The target is a sugar ABC transporter permease from Moorena sp. SIO2B7, or possibly one domain of it. The site lies across two helices and their neighboring loops and strands, with acidic side chains beside a cluster of leucines. The binder is a nanobody, numbered sequentially along its chain.

Target sequence: MSEAETNIKMIITLQDSELYEHELHEDTQALVNNPMFKEFTEDTASLMTSEQAPEGAKAFGGFLLGMLGAEVSRENLGKVFKFLGDRLGDEQLKMQIETPDGRKLNLEANSKAEFDFLYEKAKDWANTSTEVKE

Starting nanobody: QVQLQESGGGSVQAGGSLTLSCAASGYTFSDYHYGWFRQAPGKENEGVAAISLSGDYTTYADSVKGRFTISRDNAKDTVYLRMNSLKPEDTAIYYCASKPVGWGRYSRYEYWGQGTQVTVSS

Folding the sequences together gives this model.
Amino acid sequence: MSEAETNIKMIITLQDSELYEHELHEDTQALVNNPMFKEFTEDTASLMTSEQAPEGAKAFGGFLLGMLGAEVSRENLGKVFKFLGDRLGDEQLKMQIETPDGRKLNLEANSKAEFDFLYEKAKDWANTSTEVKE
Amino acid sequence: QVQLQESGGGSVQAGGSLTLSCAASGYTFSDYHYGWFRQAPGKENEGVAAISLSGDYTTYADSVKGRFTISRDNAKDTVYLRMNSLKPEDTAIYYCASKPVGWGRYSRYEYWGQGTQVTVSS
Repeated sequence: MSEAETNIKMIITLQDSELYEHELHEDTQALVNNPMFKEFTEDTASLMTSEQAPEGAKAFGGFLLGMLGAEVSRENLGKVFKFLGDRLGDEQLKMQIETPDGRKLNLEANSKAEFDFLYEKAKDWANTSTEVKE
Repeated sequence: QVQLQESGGGSVQAGGSLTLSCAASGYTFSDYHYGWFRQAPGKENEGVAAISLSGDYTTYADSVKGRFTISRDNAKDTVYLRMNSLKPEDTAIYYCASKPVGWGRYSRYEYWGQGTQVTVSS
């Protein structure tokens, strides 16, 4: 595992008004356990617990509904975004990402088109880091 | 090929009971969510009940809570809907449906049985 202090921290919130809560919960677990997602997140992804509840979060079975956290290297950040974007339909997705130096970006997408647009902006945001080797 | 086959429909007097079965084949049963849906004449399809992969969590439409029970038997690849205290308003074609486990646009209720008629006389 790479050092946590050099990785980008992610909180991903999945929302889908067409799913029952147990379906959303089990689908979120399946995402955490997806082999490609585990590879891109270096097996750091996990469901968030109610002890970590942000404003407005719903609990389900001791966990926060549809919420997972992960740590991602800068190299794998784009792979995670592409993985999610290739699978996103009309459901909603929120992301908070935090760089090692504490800069935060909050993204909210209600469609694949919005997500793809926000991904390009997040890439530009990440590339303005003063830590880029030149 | 994924296939769902309902059975157990029929005619019953108000207050009676029926149990519907849905046999699944052509895929790994435990990799799918299952639910029961119904469509009454002149109405849109509505969700009736759904059950989690483990069977530990169940969800019901308000109109059937306390009267209907969904269950699953992963050894037999079968989902059940036990319907008690039936009302004329429960008259509909009942469908079993499944959706793959997984997040995203490809994980939708895509597989549907042919339906089974339930008729409740007053």

All structures and outcomes here were computed rather than measured.

## Positions 50 and 102

With histidines in place of the binder's Ala50 and Gly102, predicted affinity fell sharply. Ala50 in CDR2 had rested against target Tyr20, and the Gly102 backbone in CDR3 had hydrogen-bonded to target Asp27. The variant could not be placed reliably, perhaps because one or both rings lacked room.

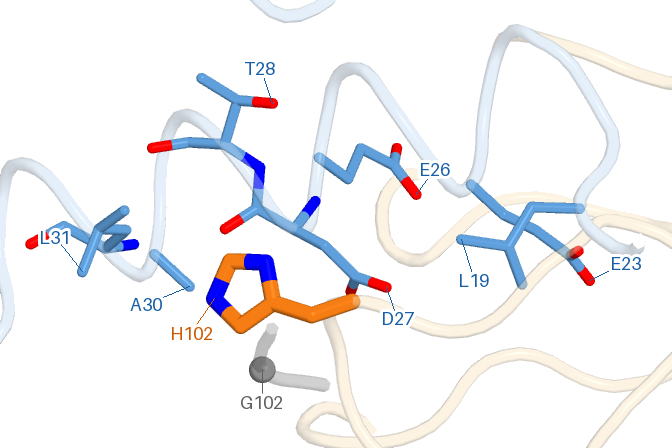
Histidine (orange) in place of Gly102 (gray), overlaid on the earlier pose near target Asp27 and its neighbors (blue). In every panel, a dashed line is a polar contact in that particular model; only those that persist from model to model count as bonds in the text.

## Positions 99 and 109

Tyrosine in place of Lys99 and glycine in place of Tyr109 had a strongly unfavorable predicted effect on binding. These CDR3 mutations removed the groups that had formed a salt bridge with target Asp27 and a hydrogen bond with target Glu23. No dependable pose emerged.

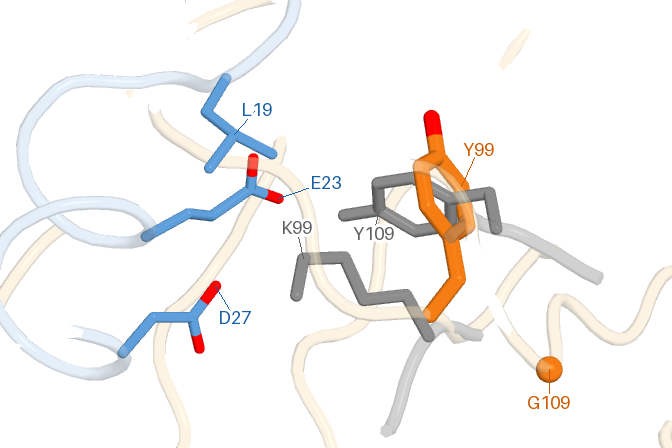
Tyrosine 99 and glycine 109, overlaid on the earlier pose beside target Leu19, Glu23 and Asp27.

## Positions 50, 53 and 108

Next came glutamate in place of Ala50, phenylalanine in place of Leu53 and histidine in place of Arg108. The computed verdict was a large loss, with the binding mode unresolved. Leu53 had leaned on target Glu26, while Arg108 had no steady partner. Adding negative charge near an acidic surface may have hurt.

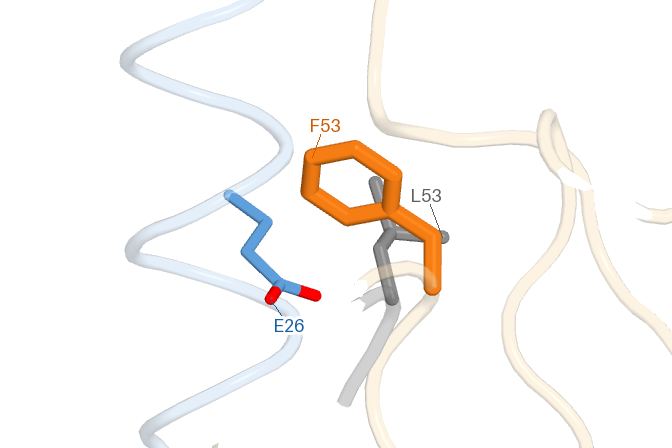
Phenylalanine in place of Leu53, overlaid on the earlier pose at target Glu26.

## Positions 50 and 53

With asparagine in place of Ala50 and histidine in place of Leu53, predicted affinity dropped. Both mutations put polar groups where nonpolar ones had touched target Tyr20 and Glu26, though the uncertain pose left the cause open.

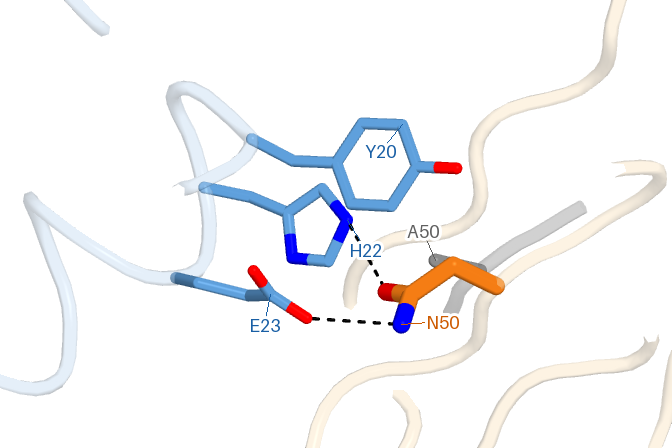
Asparagine in place of Ala50, near target Tyr20, His22 and Glu23.

## Positions 59, 102 and 103

Methionine in place of Thr59, lysine in place of Gly102 and isoleucine in place of Trp103 were together predicted to be very unfavorable. Thr59 had touched target Tyr20, and Trp103 had nestled among target Leu14, Leu84, Leu88 and Leu93. No convincing complex was found; isoleucine may underfill that cluster, or lysine may crowd the loop.

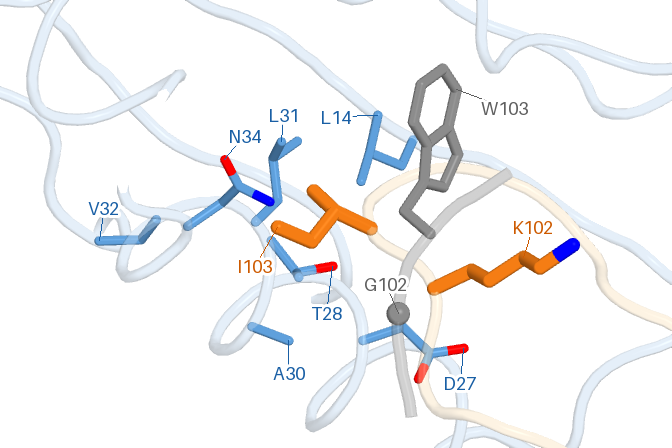
Isoleucine 103 and lysine 102, overlaid on the earlier pose near target Leu14, Asp27 and Leu31.

## Positions 52, 53 and 108

Glycine in place of Ser52, aspartate in place of Leu53 and threonine in place of Arg108 gave a computed loss and an ill-defined pose. Ser52 had lain against target His22. Aspartate 53 would sit by target Glu26, so repulsion is one possible reason.

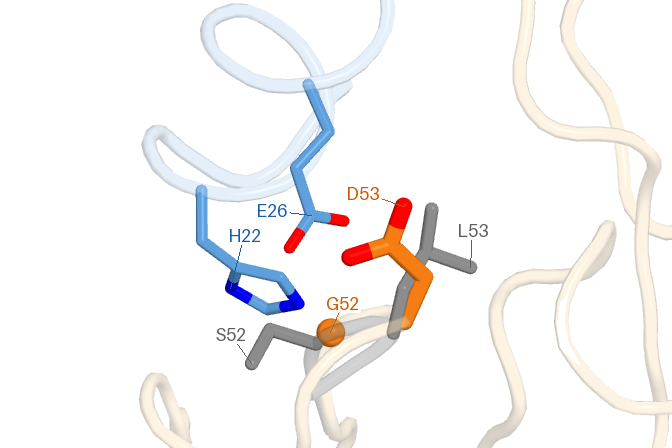
Aspartate 53 and glycine 52, with target His22 and Glu26.

## Positions 53, 54 and 57

With phenylalanines in place of Leu53 and Tyr57, and alanine in place of Ser54, modelled affinity declined. Tyr57 had met target His22 and Phe60, while Ser54 only grazed target Glu26. CDR2 became more hydrophobic, but without a trustworthy pose the decline went unexplained.

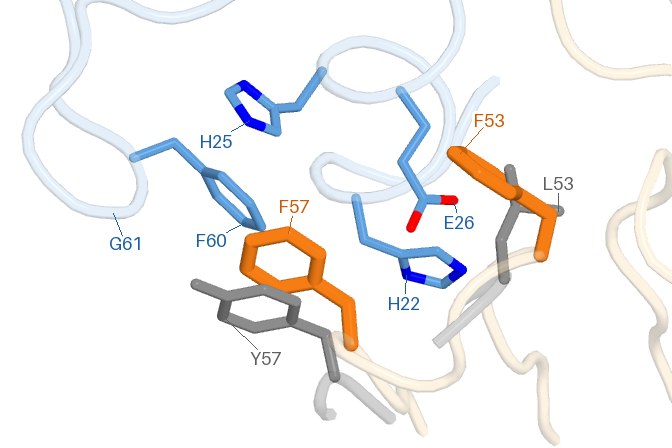
Phenylalanines 57 and 53, overlaid on the earlier pose near target His22, Glu26 and Phe60.

## Position 33

Tyrosine in place of His33, on its own, was unfavorable for predicted binding. This CDR1 histidine had hydrogen-bonded to both Glu26 and Asp27 of the target. The variant's placement was doubtful, but tyrosine's single hydroxyl probably could not reproduce that pair.

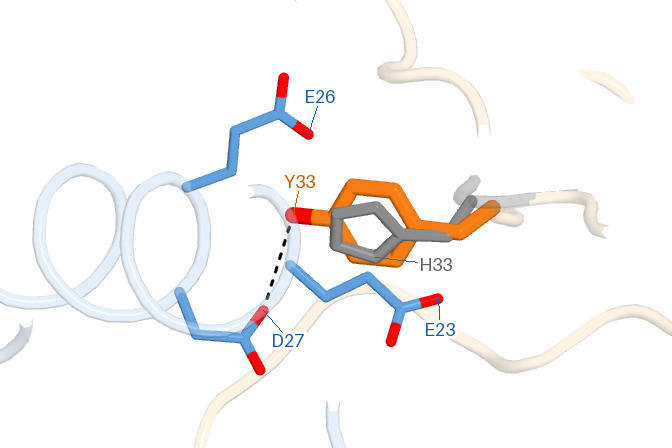
Tyrosine in place of His33, facing target Glu23, Glu26 and Asp27.

## Positions 31 and 99

Asparagine in place of Asp31 with leucine in place of Lys99 came out as a heavy predicted loss, without a settled pose. Asp31 had made no lasting contact, so suspicion falls on the missing salt bridge to target Asp27.

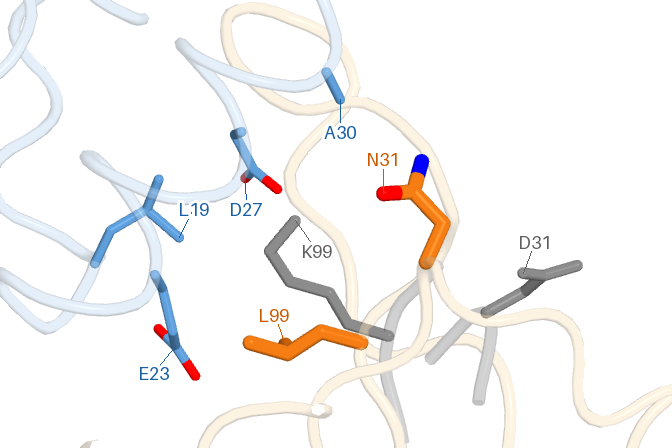
Leucine 99 and asparagine 31, overlaid on the earlier pose near target Leu19, Asp27 and Ala30.

## Positions 100 and 103

With asparagine in place of Pro100 and tyrosine in place of Trp103, predicted affinity went down. Pro100 had only brushed target Asp27 but may have shaped CDR3, while tyrosine offered the target's leucines a smaller ring. The model was too uncertain to separate the two.

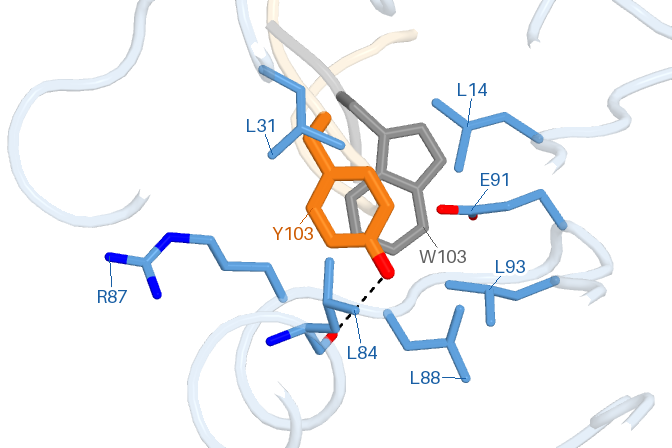
Tyrosine in place of Trp103, with target Leu14, Leu31, Leu84, Leu88 and Leu93.

## Positions 52, 107 and 109

Glutamate in place of Ser52, threonine in place of Ser107 and leucine in place of Tyr109 had a markedly unfavorable computed effect. Ser107 had hardly reached target Asp27. No clear pose remained, but added charge near target Glu26 or loss of the hydroxyl that bonded target Glu23 could have contributed.

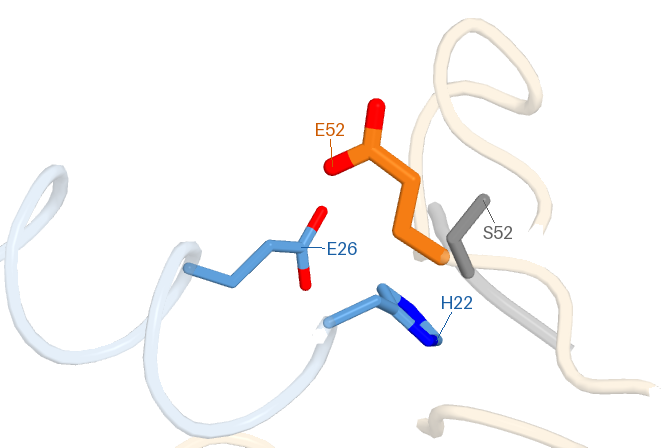
Glutamate in place of Ser52, near target His22 and Glu26.

## Positions 104 and 107

Asparagine in place of Gly104 and tyrosine in place of Ser107 amounted to a predicted loss. Gly104 had just skimmed target Arg87 and Glu91, so the marginal old contacts explain little, and the new ones could not be established.

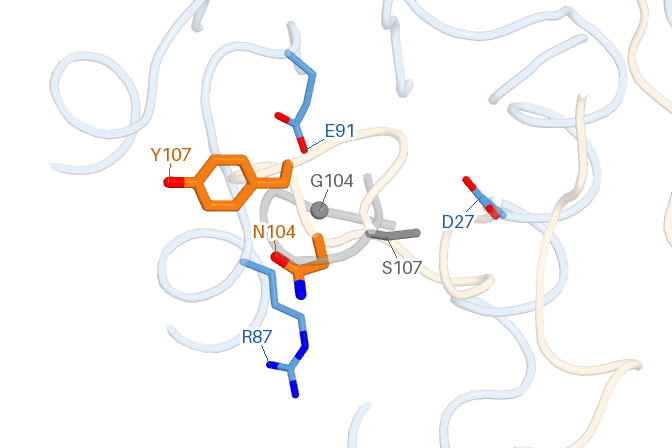
Tyrosine 107 and asparagine 104, overlaid on the earlier pose near target Asp27, Arg87 and Glu91.

## Positions 59 and 103

With isoleucine in place of Thr59 and tyrosine in place of Trp103, predicted affinity rose over the starting design, making this the best design so far. Ile59 kept the contact with target Tyr20. Tyr103 stayed among the target's leucines, added Leu31 and hydrogen-bonded to the Leu84 backbone.

Tyrosine plausibly suits a greasy pocket with an available backbone partner. Yet it had fared worse alongside asparagine 100, so context mattered, and neither mutation earns sole credit. Both were carried forward.

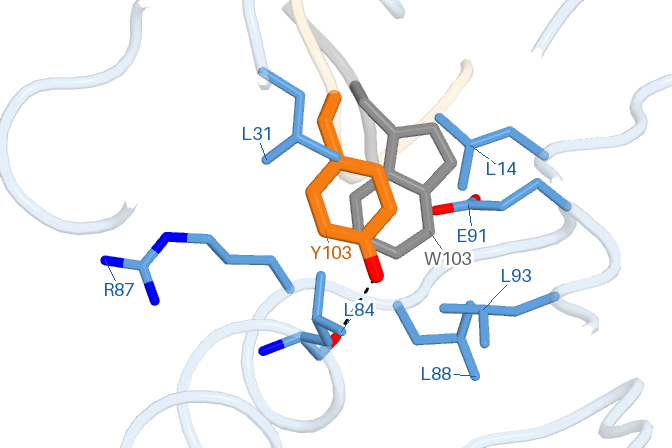
Tyrosine in place of Trp103, among target Leu14, Leu31, Leu84, Leu88 and Leu93.

## Position 106

Histidine in place of Tyr106 had a favorable predicted effect and was kept. The tyrosine had lightly touched target Leu19 and Asp90, and the histidine grazed only Asp90. These contacts do not explain the improvement.

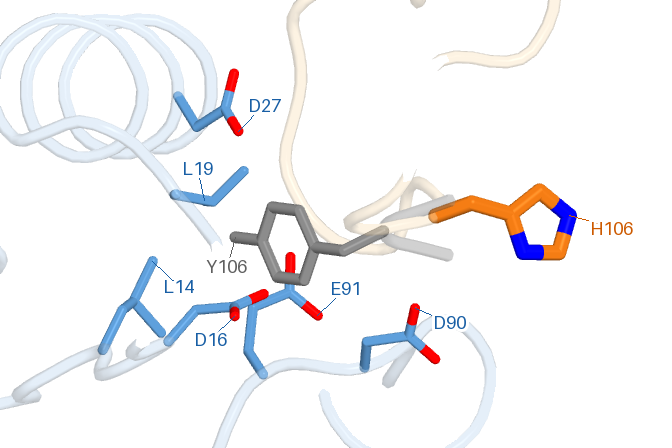
Histidine in place of Tyr106, near target Leu19 and Asp90.

## Position 33 again

Arginine in place of His33 gave a large computed loss against the best design so far. It formed salt bridges with target Glu26 and Asp27 and hydrogen-bonded to the Glu23 backbone. Elsewhere, binder Val101 and Ser107 gained contacts, but Ile51 lost its backbone bond to target His22, and Tyr103 and Tyr109 lost packing against target Glu91 and Glu23. The charge suited the site, but the longer side chain may have disturbed this arrangement of loops.

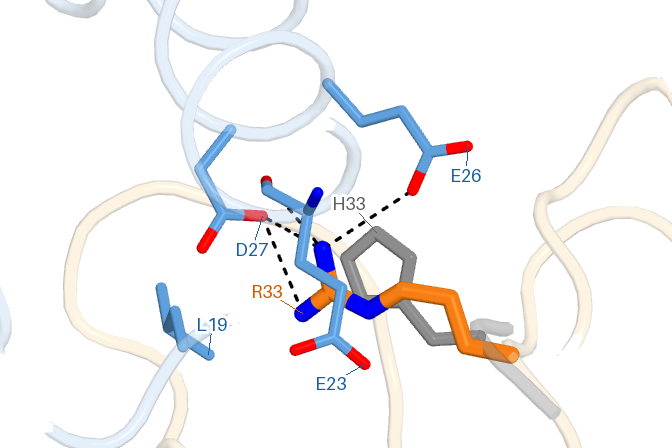
Arginine in place of His33, facing target Glu23, Glu26 and Asp27.

## Positions 33, 100 and 101

With arginine in place of His33, glutamate in place of Pro100 and proline in place of Val101, predicted affinity improved, and all three mutations were retained. Arg33 made the same salt bridges as before, Pro101 settled against target Glu26, and Glu100 had no stable partner. Binder Arg105 gained a salt bridge to target Asp16, packing against Leu19 and a backbone bond to Asp90. Lost were bonds from binder Ile51, Lys99 and Ser107 to target His22, Glu23 and Asp90, respectively.

Since arginine alone had scored poorly, the CDR3 mutations made the difference, perhaps by reshaping the loop to accommodate it.

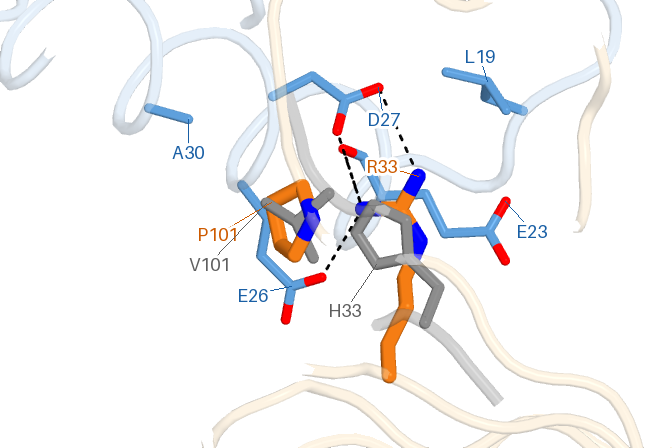
Arginine 33 and proline 101, with target Glu23, Glu26, Asp27 and Ala30.

## Positions 33 and 105

Tyrosine in place of Arg33 and histidine in place of Arg105 were deeply unfavorable for predicted binding, and the pose became unreliable. Arg33 had paired with target Glu26 and Asp27, and Arg105 with target Asp16, Glu18 and Asp90. Removing both charges probably left those acids without partners.

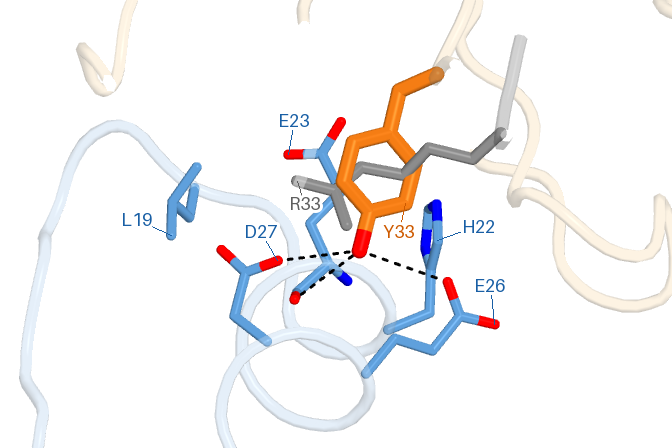
Tyrosine in place of Arg33, near target Glu23, Glu26 and Asp27.

## What the predictions favor

The best design overall carried Arg33, Ile59, Glu100, Pro101, Tyr103 and His106. Its interface was confidently modelled, and its predicted binding was far better than the starting design's.

Final nanobody: QVQLQESGGGSVQAGGSLTLSCAASGYTFSDYRYGWFRQAPGKENEGVAAISLSGDYTIYADSVKGRFTISRDNAKDTVYLRMNSLKPEDTAIYYCASKEPGYGRHSRYEYWGQGTQVTVSS

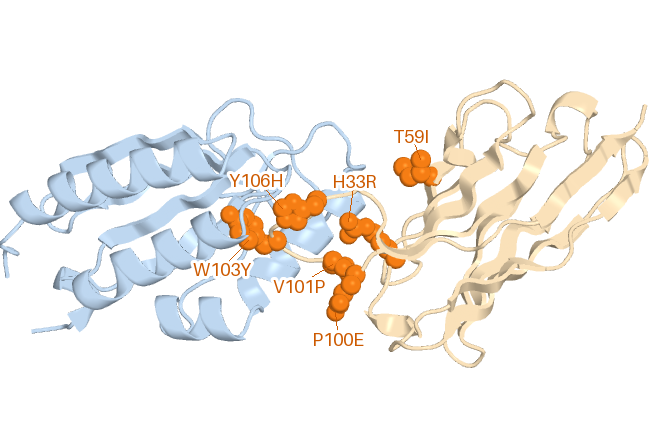
The final complex, with the target pale blue, the binder pale orange and the changed side chains as orange spheres.

The predictions favor an aromatic residue at binder position 103 for the target's leucine cluster, here tyrosine paired with Ile59, which lay against target Tyr20 and His22. They also favor positive charge facing the target's acids: Arg105 at Asp16, Glu18 and Asp90, Arg108 at Glu23, and Arg33 at Glu26 and Asp27, though Arg33 was favored only alongside Glu100 and Pro101.

They support keeping Lys99 and Tyr109, small residues at 50, 52, 102 and 104, and the packing of Leu53 and Tyr57, although these were only ever mutated in combination. They argue against tyrosine at 33, acids in CDR2 and stripping positive charge from the interface.